# Mutating a nanobody against D-aminoacyl-tRNA deacylase

The target is D-aminoacyl-tRNA deacylase: MRAVIQRVRAAKVTVLDELVSSIGPGLCVLVGIKCSDTTTDVEYLVRKILALRLFEDEGKRWQKSVKDLQLDILCVSQFTLYHRLKGNKPDFSAAMKGEDANQLYNHFLDRLRQSYDASKIQDGKFGAYMQVHIENDGPVTIELESPQPKHSEECVDK

The starting nanobody, numbered sequentially along its chain, is: QVQLVESGGGLVQAGGSLRLSCAASGFTFSILQGHWYRQAPGKEREWVAAINFATGSTHYADSVKGRFTISRDNAKNTVYLQMNSLKPEDTAVYYCNVKAASDWRPVENYWGQGTQVTVSA

This is the structural model for those sequences.
Amino acid sequence: MRAVIQRVRAAKVTVLDELVSSIGPGLCVLVGIKCSDTTTDVEYLVRKILALRLFEDEGKRWQKSVKDLQLDILCVSQFTLYHRLKGNKPDFSAAMKGEDANQLYNHFLDRLRQSYDASKIQDGKFGAYMQVHIENDGPVTIELESPQPKHSEECVDK
Amino acid sequence: QVQLVESGGGLVQAGGSLRLSCAASGFTFSILQGHWYRQAPGKEREWVAAINFATGSTHYADSVKGRFTISRDNAKNTVYLQMNSLKPEDTAVYYCNVKAASDWRPVENYWGQGTQVTVSA
Repeated sequence: MRAVIQRVRAAKVTVLDELVSSIGPGLCVLVGIKCSDTTTDVEYLVRKILALRLFEDEGKRWQKSVKDLQLDILCVSQFTLYHRLKGNKPDFSAAMKGEDANQLYNHFLDRLRQSYDASKIQDGKFGAYMQVHIENDGPVTIELESPQPKHSEECVDK
Repeated sequence: QVQLVESGGGLVQAGGSLRLSCAASGFTFSILQGHWYRQAPGKEREWVAAINFATGSTHYADSVKGRFTISRDNAKNTVYLQMNSLKPEDTAVYYCNVKAASDWRPVENYWGQGTQVTVSA
């Protein structure tokens, strides 16, 4: 399971020009789900997202987490984080698909809400074509991946 | 003067049902999300359910999944919580929370005063 975490001054999602979600200072988290991911991968990402020290304290960098500062988090599902590049056409066969991906993503959001403050967790629209507005603050961008087993199951195209 | 008014609380026997309502008034904004929280005596406030007003997407705490249903009425700026198969451990004060914004304004966060739900054995 992968995430791209950006520290933001503001972020929002629109779909067909309708505002779906909006945050001020906090984190924008793009989440990619691998075909072999489970609830164990969810717990890893939830813990790391809430604990990473990406904010200042008294002018010192890298001191406070989003949870320490009680700031908002906007999560967006992003299957393209599980890409394979052999040529210029990306292959996304490693990404979890369909209803299974939607269910695990919603479980991730539920766990994030339970582990923090549900009023501070916002989401886009899973599977929709979205406009994601990101005002990165810094910039600060962190890539995460949950621990990978030595042998992983191959995905079956549906 | 934005106000949130919860209603529909009360006393019910285990296995019974209640429907909570939260009406928002005095507004010049659009509701983005509705939430329900609860606080039992001597416990910390816990999140129960969320709904996105634009998409209708819903999320639930594990303790209430399959028993509680959050819904909304965009025209009335109202959030609902249908609580079925109630258990004594559901006894709490239930709080409504809404997040609201316009496209060009900061997100604002509003809380209701709470409504008591009591589930007897």

Every structure and every effect on binding that we discuss is computed, not measured.

## CDR2 and CDR3 along the target's strands

We begin with T55->S, which appears to impair predicted binding to the target. In the parent, our best design so far, this CDR2 threonine rests against the target's V20 and K125. Serine keeps the hydroxyl but lacks the methyl group, so it may offer too little nonpolar surface here. The model cannot place the variant reliably, which leaves that explanation a guess. We keep the parent.

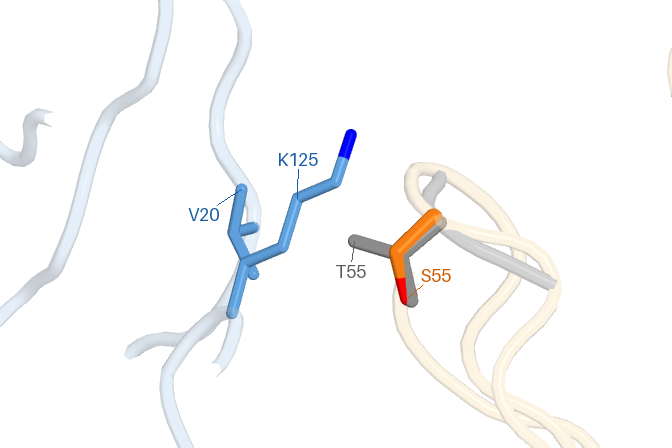
T55->S near the target's V20 and K125, with the old side chain in gray, the new one in orange and target residues in blue. Dashes in these pictures mark polar contacts in a single prediction; the text counts only contacts that most of the models share.

Next, D103->Y/V107->Q on the target: a probable wash in the prediction. Both positions are in CDR3. Residue 103 trades its salt bridge with the target's K12 for a backbone hydrogen bond, and leans on K12 and T14. Residue 107 leaves the target's S22 and hydrogen-bonds to D72 and Q122. Gains and losses may simply cancel, and neither mutation is retained.

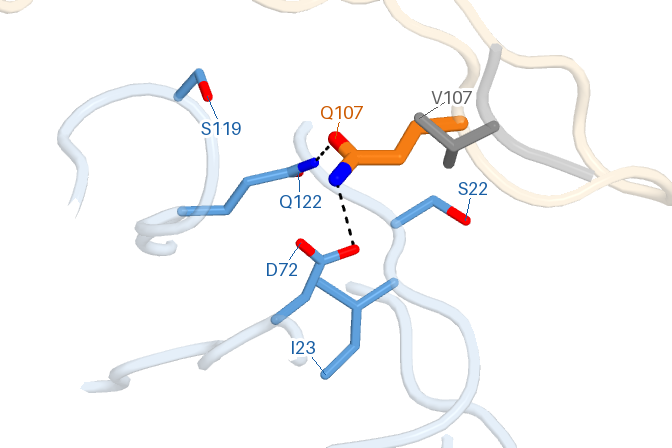
V107->Q with the target's S22, D72 and Q122.

Predicted affinity after K99->R/S102->D, again in CDR3, is greatly improved. Arginine preserves the lysine's salt bridge to the target's D72 and its hydrogen bond to the S119 backbone. Its broad guanidinium group also reaches the target's S22 backbone and lies against Q122, which the binder's Q33 now hydrogen-bonds. Residue 102 goes from grazing the target's L19 to having no lasting contact. The new contacts center on the arginine, but we cannot divide the credit between mutations made together. This variant becomes the parent.

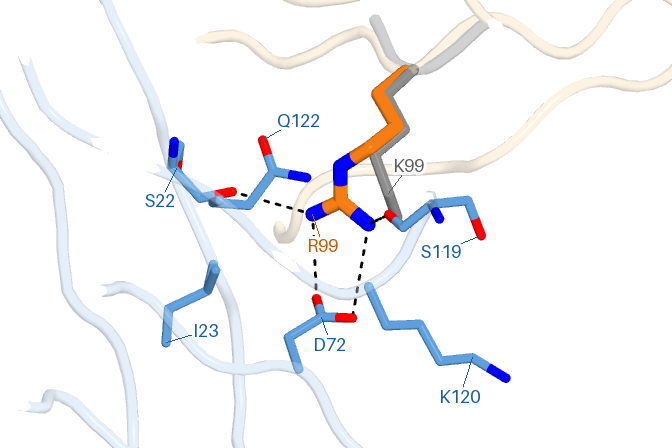
K99->R among the target's S22, D72, S119 and Q122.

Versus that parent, the N52->A variant is predicted to be the weaker binder. In CDR2, N52 hydrogen-bonds to the backbone of the target's V20, a strand residue. Alanine has no polar side chain to do this. The binder's A54 and T55 also lose their contacts with the target's E18 and V20, suggesting that the asparagine holds this whole stretch of loop in place. N52 stays.

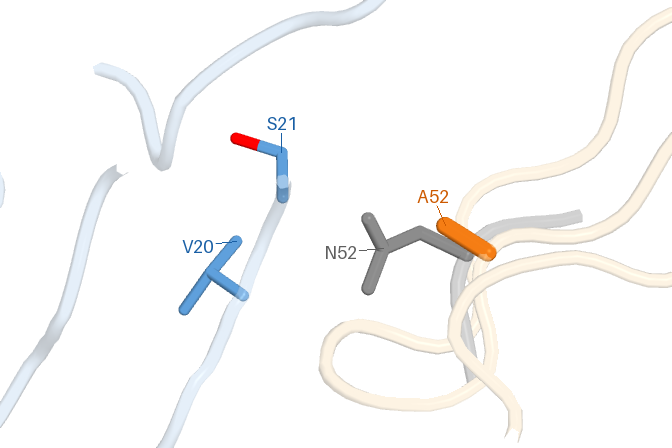
N52->A beside the target's V20 and S21.

After D103->E, the modelled interface is plausibly as stable as before. Although D103 pairs with the target's K12 in the starting design, it has no persistent partner in the current parent. Glutamate carries the same charge a little farther out and finds none either, so we keep aspartate.

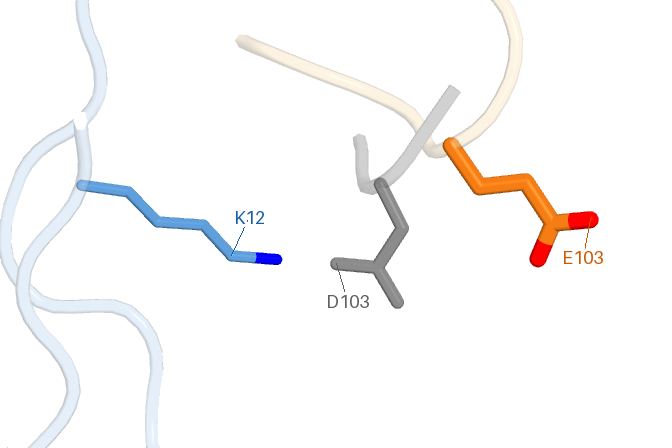
D103->E and the target's K12.

## CDR1 and its neighboring loops

F29->S appears to have no effect on predicted binding. Replacing an aromatic ring with a small polar group is a big chemical change, but neither residue engages the target from this CDR1 position. The parent is unchanged.

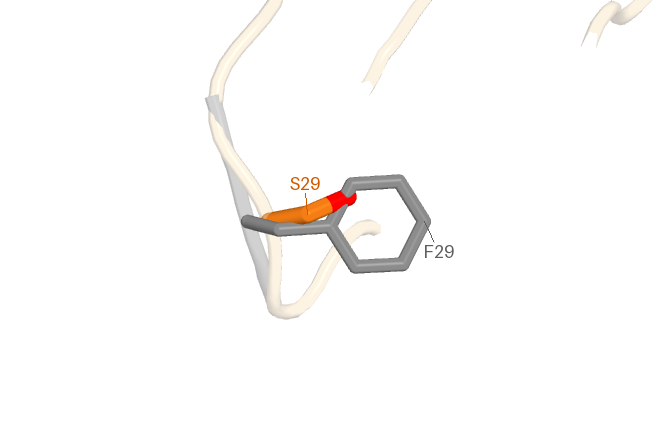
F29->S, with no target residue near enough to be drawn.

For H35->K/V107->R, the prediction is a probable large impairment. In the parent, H35 of CDR1 sits against the target's helical A118 and S119, while V107 of CDR3 touches S22. Both become long, positively charged residues, and no dependable binding pose emerges. Crowding or poorly compensated charge could be responsible, at either site. We discard the pair.

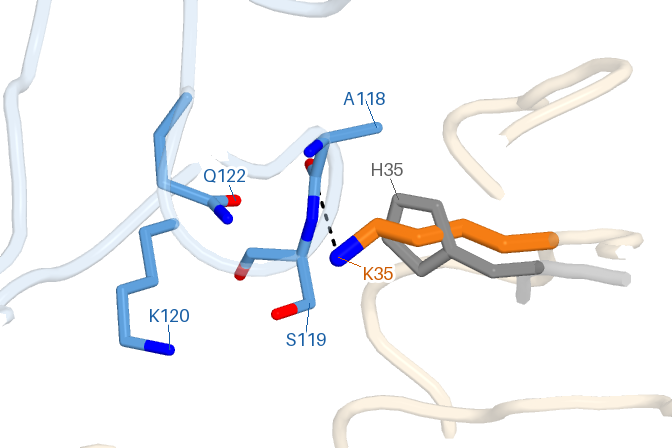
H35->K by the target's A118, S119, K120 and Q122.

Predicted affinity after L32->P/N52->S is sharply reduced. The parent's L32, in CDR1, covers the target's L19 and S21, and N52 bonds to the V20 backbone between them. Proline shortens the nonpolar side chain and constrains the loop, while serine may be too short to replace asparagine's bond. Both holds on this strand may therefore suffer, though the variant's pose is too uncertain to confirm it. Neither mutation is kept.

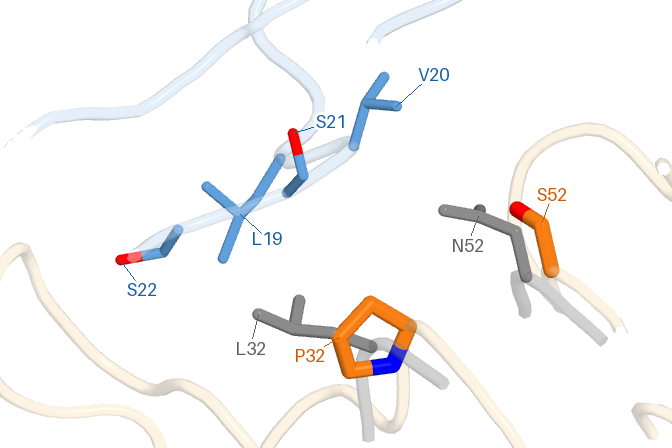
L32->P/N52->S along the target's strand from L19 to S22.

Compared with the parent, Q33->R/R105->Y is probably a much weaker binder in the model. Q33 of CDR1 hydrogen-bonds to the target's S21 and Q122, whereas R105 of CDR3 has no regular partner. Arginine is longer than glutamine, and its side chain donates hydrogen bonds without accepting them. That makes position 33 the natural suspect, but the pair yields no trustworthy pose and does not isolate it. We move on with the same parent.

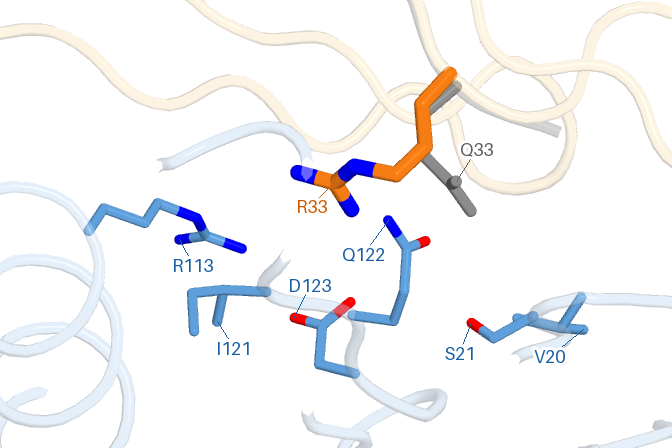
Q33->R amid the target's S21, R113, I121 and Q122.

## Around the S119 helix and the adjoining strands

With R99->N, the predicted interface is plausibly just as stable. The short, neutral side chain gives up the salt bridge to the target's D72 and the bonds to the S22 and S119 backbones, and only brushes S119 and Q122. Meanwhile, the binder's Q33 shifts its hydrogen bond to the target's I121 backbone, and the binder's H59 regains contact with the target's L109. These adjustments may compensate. So arginine's polar network looks replaceable, although with no gain on offer we retain R99.

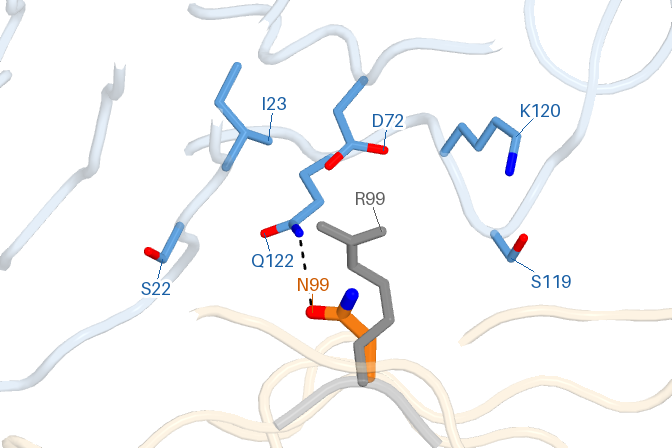
R99->N with the target's S22, D72, S119 and Q122.

A54->L/N97->Y appears to leave predicted binding where it is. In CDR2, leucine meets the same target residues as alanine, E18 and V20. In CDR3, tyrosine turns a glancing contact with the target's S119 into a fuller one. The binder's Y37 also gains a hydrogen bond to S119, and its D103 a backbone bond to K12. There is apparently room for the extra bulk, but the added contacts bring no clear benefit, and we do not adopt the pair.

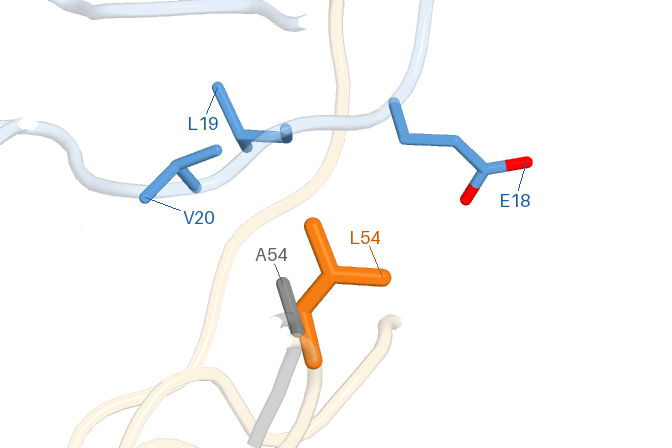
A54->L next to the target's E18, L19 and V20.

V107->G/N109->P, in CDR3, is a probable wash by the computation. Glycine abandons valine's contact with the target's S22, and the binder's R99 loses its bond to the S22 backbone. In exchange, the new proline settles against the target's S119, which asparagine only skims, and the binder's P106 meets I23. The loop seems to find an equivalent arrangement, so the parent stands.

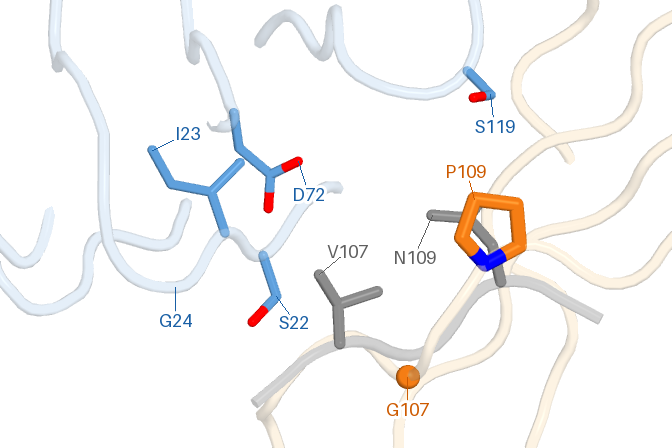
V107->G/N109->P near the target's S22, I23, D72 and S119.

Predicted affinity after F29->S/H35->T is improved. Position 29 still lies clear of the target, and F29->S alone was neutral on this same parent, which points to H35->T. Threonine touches the target's A118 and S119 more lightly than histidine does, while the binder's Q33 gains a hydrogen bond to the A118 backbone. Perhaps a smaller residue lets its neighbors fit the helix better. Both mutations go into the new parent.

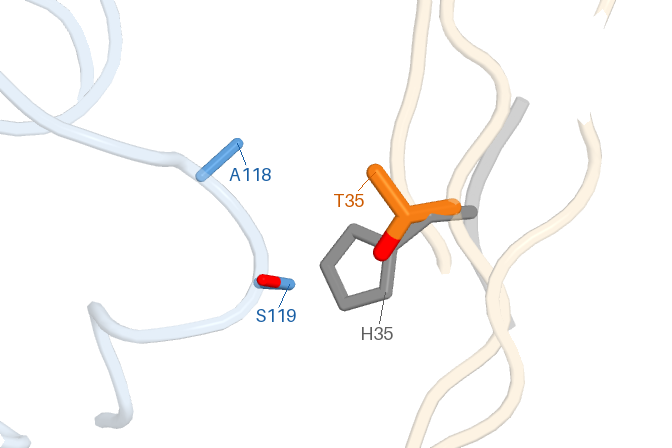
H35->T facing the target's A118 and S119.

## The V20 strand and CDR3

Against this parent, N52->D/N109->S is expected to be a far weaker binder. Aspartate resembles asparagine in shape but lacks the amide NH2, so it cannot donate a hydrogen bond to the target's V20 backbone. The binder's N109 makes only fleeting contact with the target's S119. Our alanine trial makes position 52 the likelier cause, but the variant has no reliable pose, and serine may contribute. We drop both.

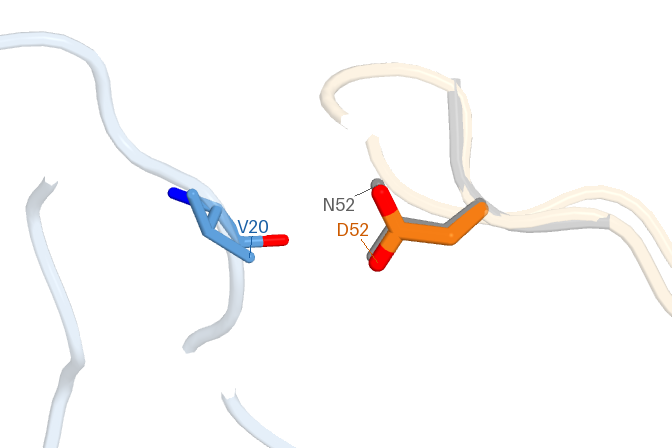
N52->D by the target's V20, with the variant laid onto the earlier design's pose.

After L32->E/D102->S, the modelled interface is plausibly less stable. The binder's L32 spans the target's L19, S21 and S22. Glutamate stays against S21 and hydrogen-bonds to both the side chain and backbone of S22, but loses L19. Residue 102 remains marginal, grazing the target before and after. The new bonds may not repay the cost of uncovering a nonpolar residue and partly burying a charge, though position 102 could share the blame. The parent stays.

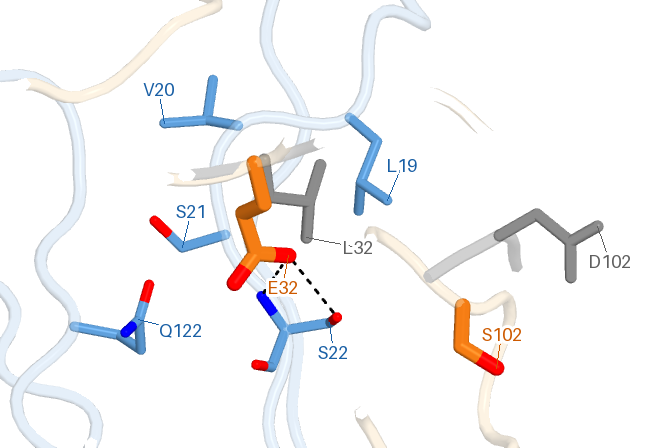
L32->E/D102->S near the target's L19, S21 and S22.

R99->Y appears to impair predicted binding severely. Tyrosine cannot form arginine's salt bridge with the target's D72, but neither can asparagine, which was tolerated on an earlier parent. A likelier problem is fitting a rigid ring among the target's S22, S119 and Q122. Without a credible pose, that remains an inference. We keep R99.

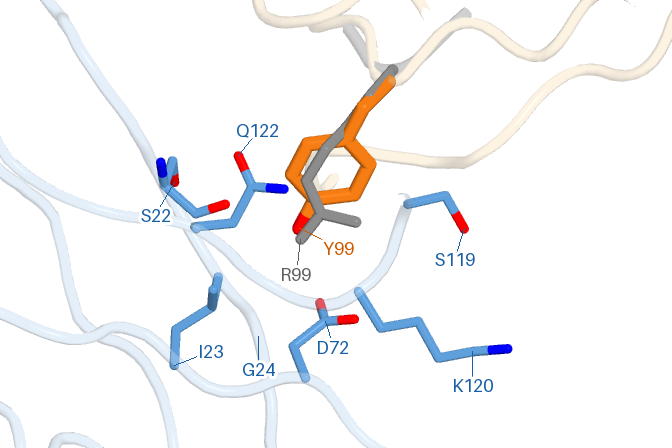
R99->Y among the target's S22, D72, S119 and Q122, with the variant laid onto the earlier design's pose.

N109->E on the target: a probable large improvement in predicted binding. This CDR3 residue only skims the target's S119 as asparagine, and S119 and K120 as glutamate. Attraction to K120 is conceivable, but no salt bridge appears. Elsewhere, the binder's T35 closes on S119, Y37 leans on D117, and W47 hydrogen-bonds to the R113 backbone. Y37 also loses its bonds to the target's backbone, and T55 leaves V20. The contacts do not fully explain so large a gain. We carry the mutation forward.

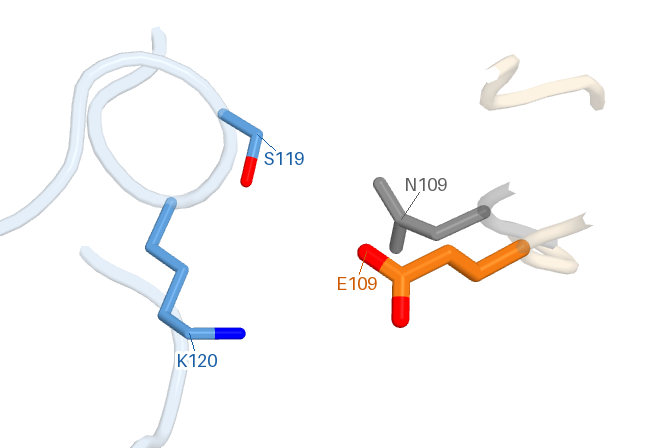
N109->E beside the target's S119 and K120.

## The whole interface

The best design carries F29->S/H35->T/K99->R/S102->D/N109->E. It has a confidently modelled interface and is predicted to bind far better than the start.

Its sequence is: QVQLVESGGGLVQAGGSLRLSCAASGFTSSILQGTWYRQAPGKEREWVAAINFATGSTHYADSVKGRFTISRDNAKNTVYLQMNSLKPEDTAVYYCNVRAADDWRPVEEYWGQGTQVTVSA

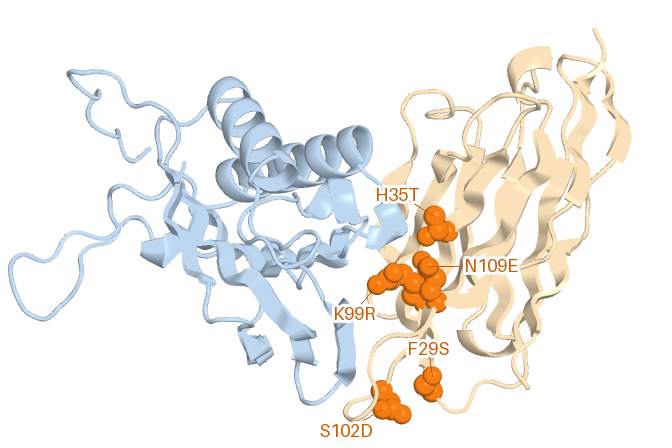
The final complex, with the target in pale blue, the binder in pale orange and side chains that differ from the start as orange spheres.

So what do the predictions favor? Along the target's strand from L19 to S22, they favor a nonpolar leucine at binder position 32 and asparagine at 52, bonded to the V20 backbone. Glutamine at 33 links the target's A118 and Q122. Facing S119, they favor a small threonine at 35, with glutamate nearby at 109. Arginine at 99 pairs with the target's D72, although asparagine does about as well where tested.

The binder's framework and the end of CDR2 carry the rest. Aromatic Y37 and W47 cover the target from R113 to S119, H59 meets R113, Y60 and D62 bond through their backbones to Q114, and K65 pairs with D110. No trial tests these residues.

The predictions argue against replacing N52, trimming T55 to serine or putting tyrosine at 99. More tentatively, since these come from paired mutations, they disfavor proline or glutamate at 32 and long positive side chains at 33, 35 and 107. Positions 29 and 103 seem permissive. Above all, extra contacts alone do not ensure better predicted binding, so judge each side chain by how the interface settles around it.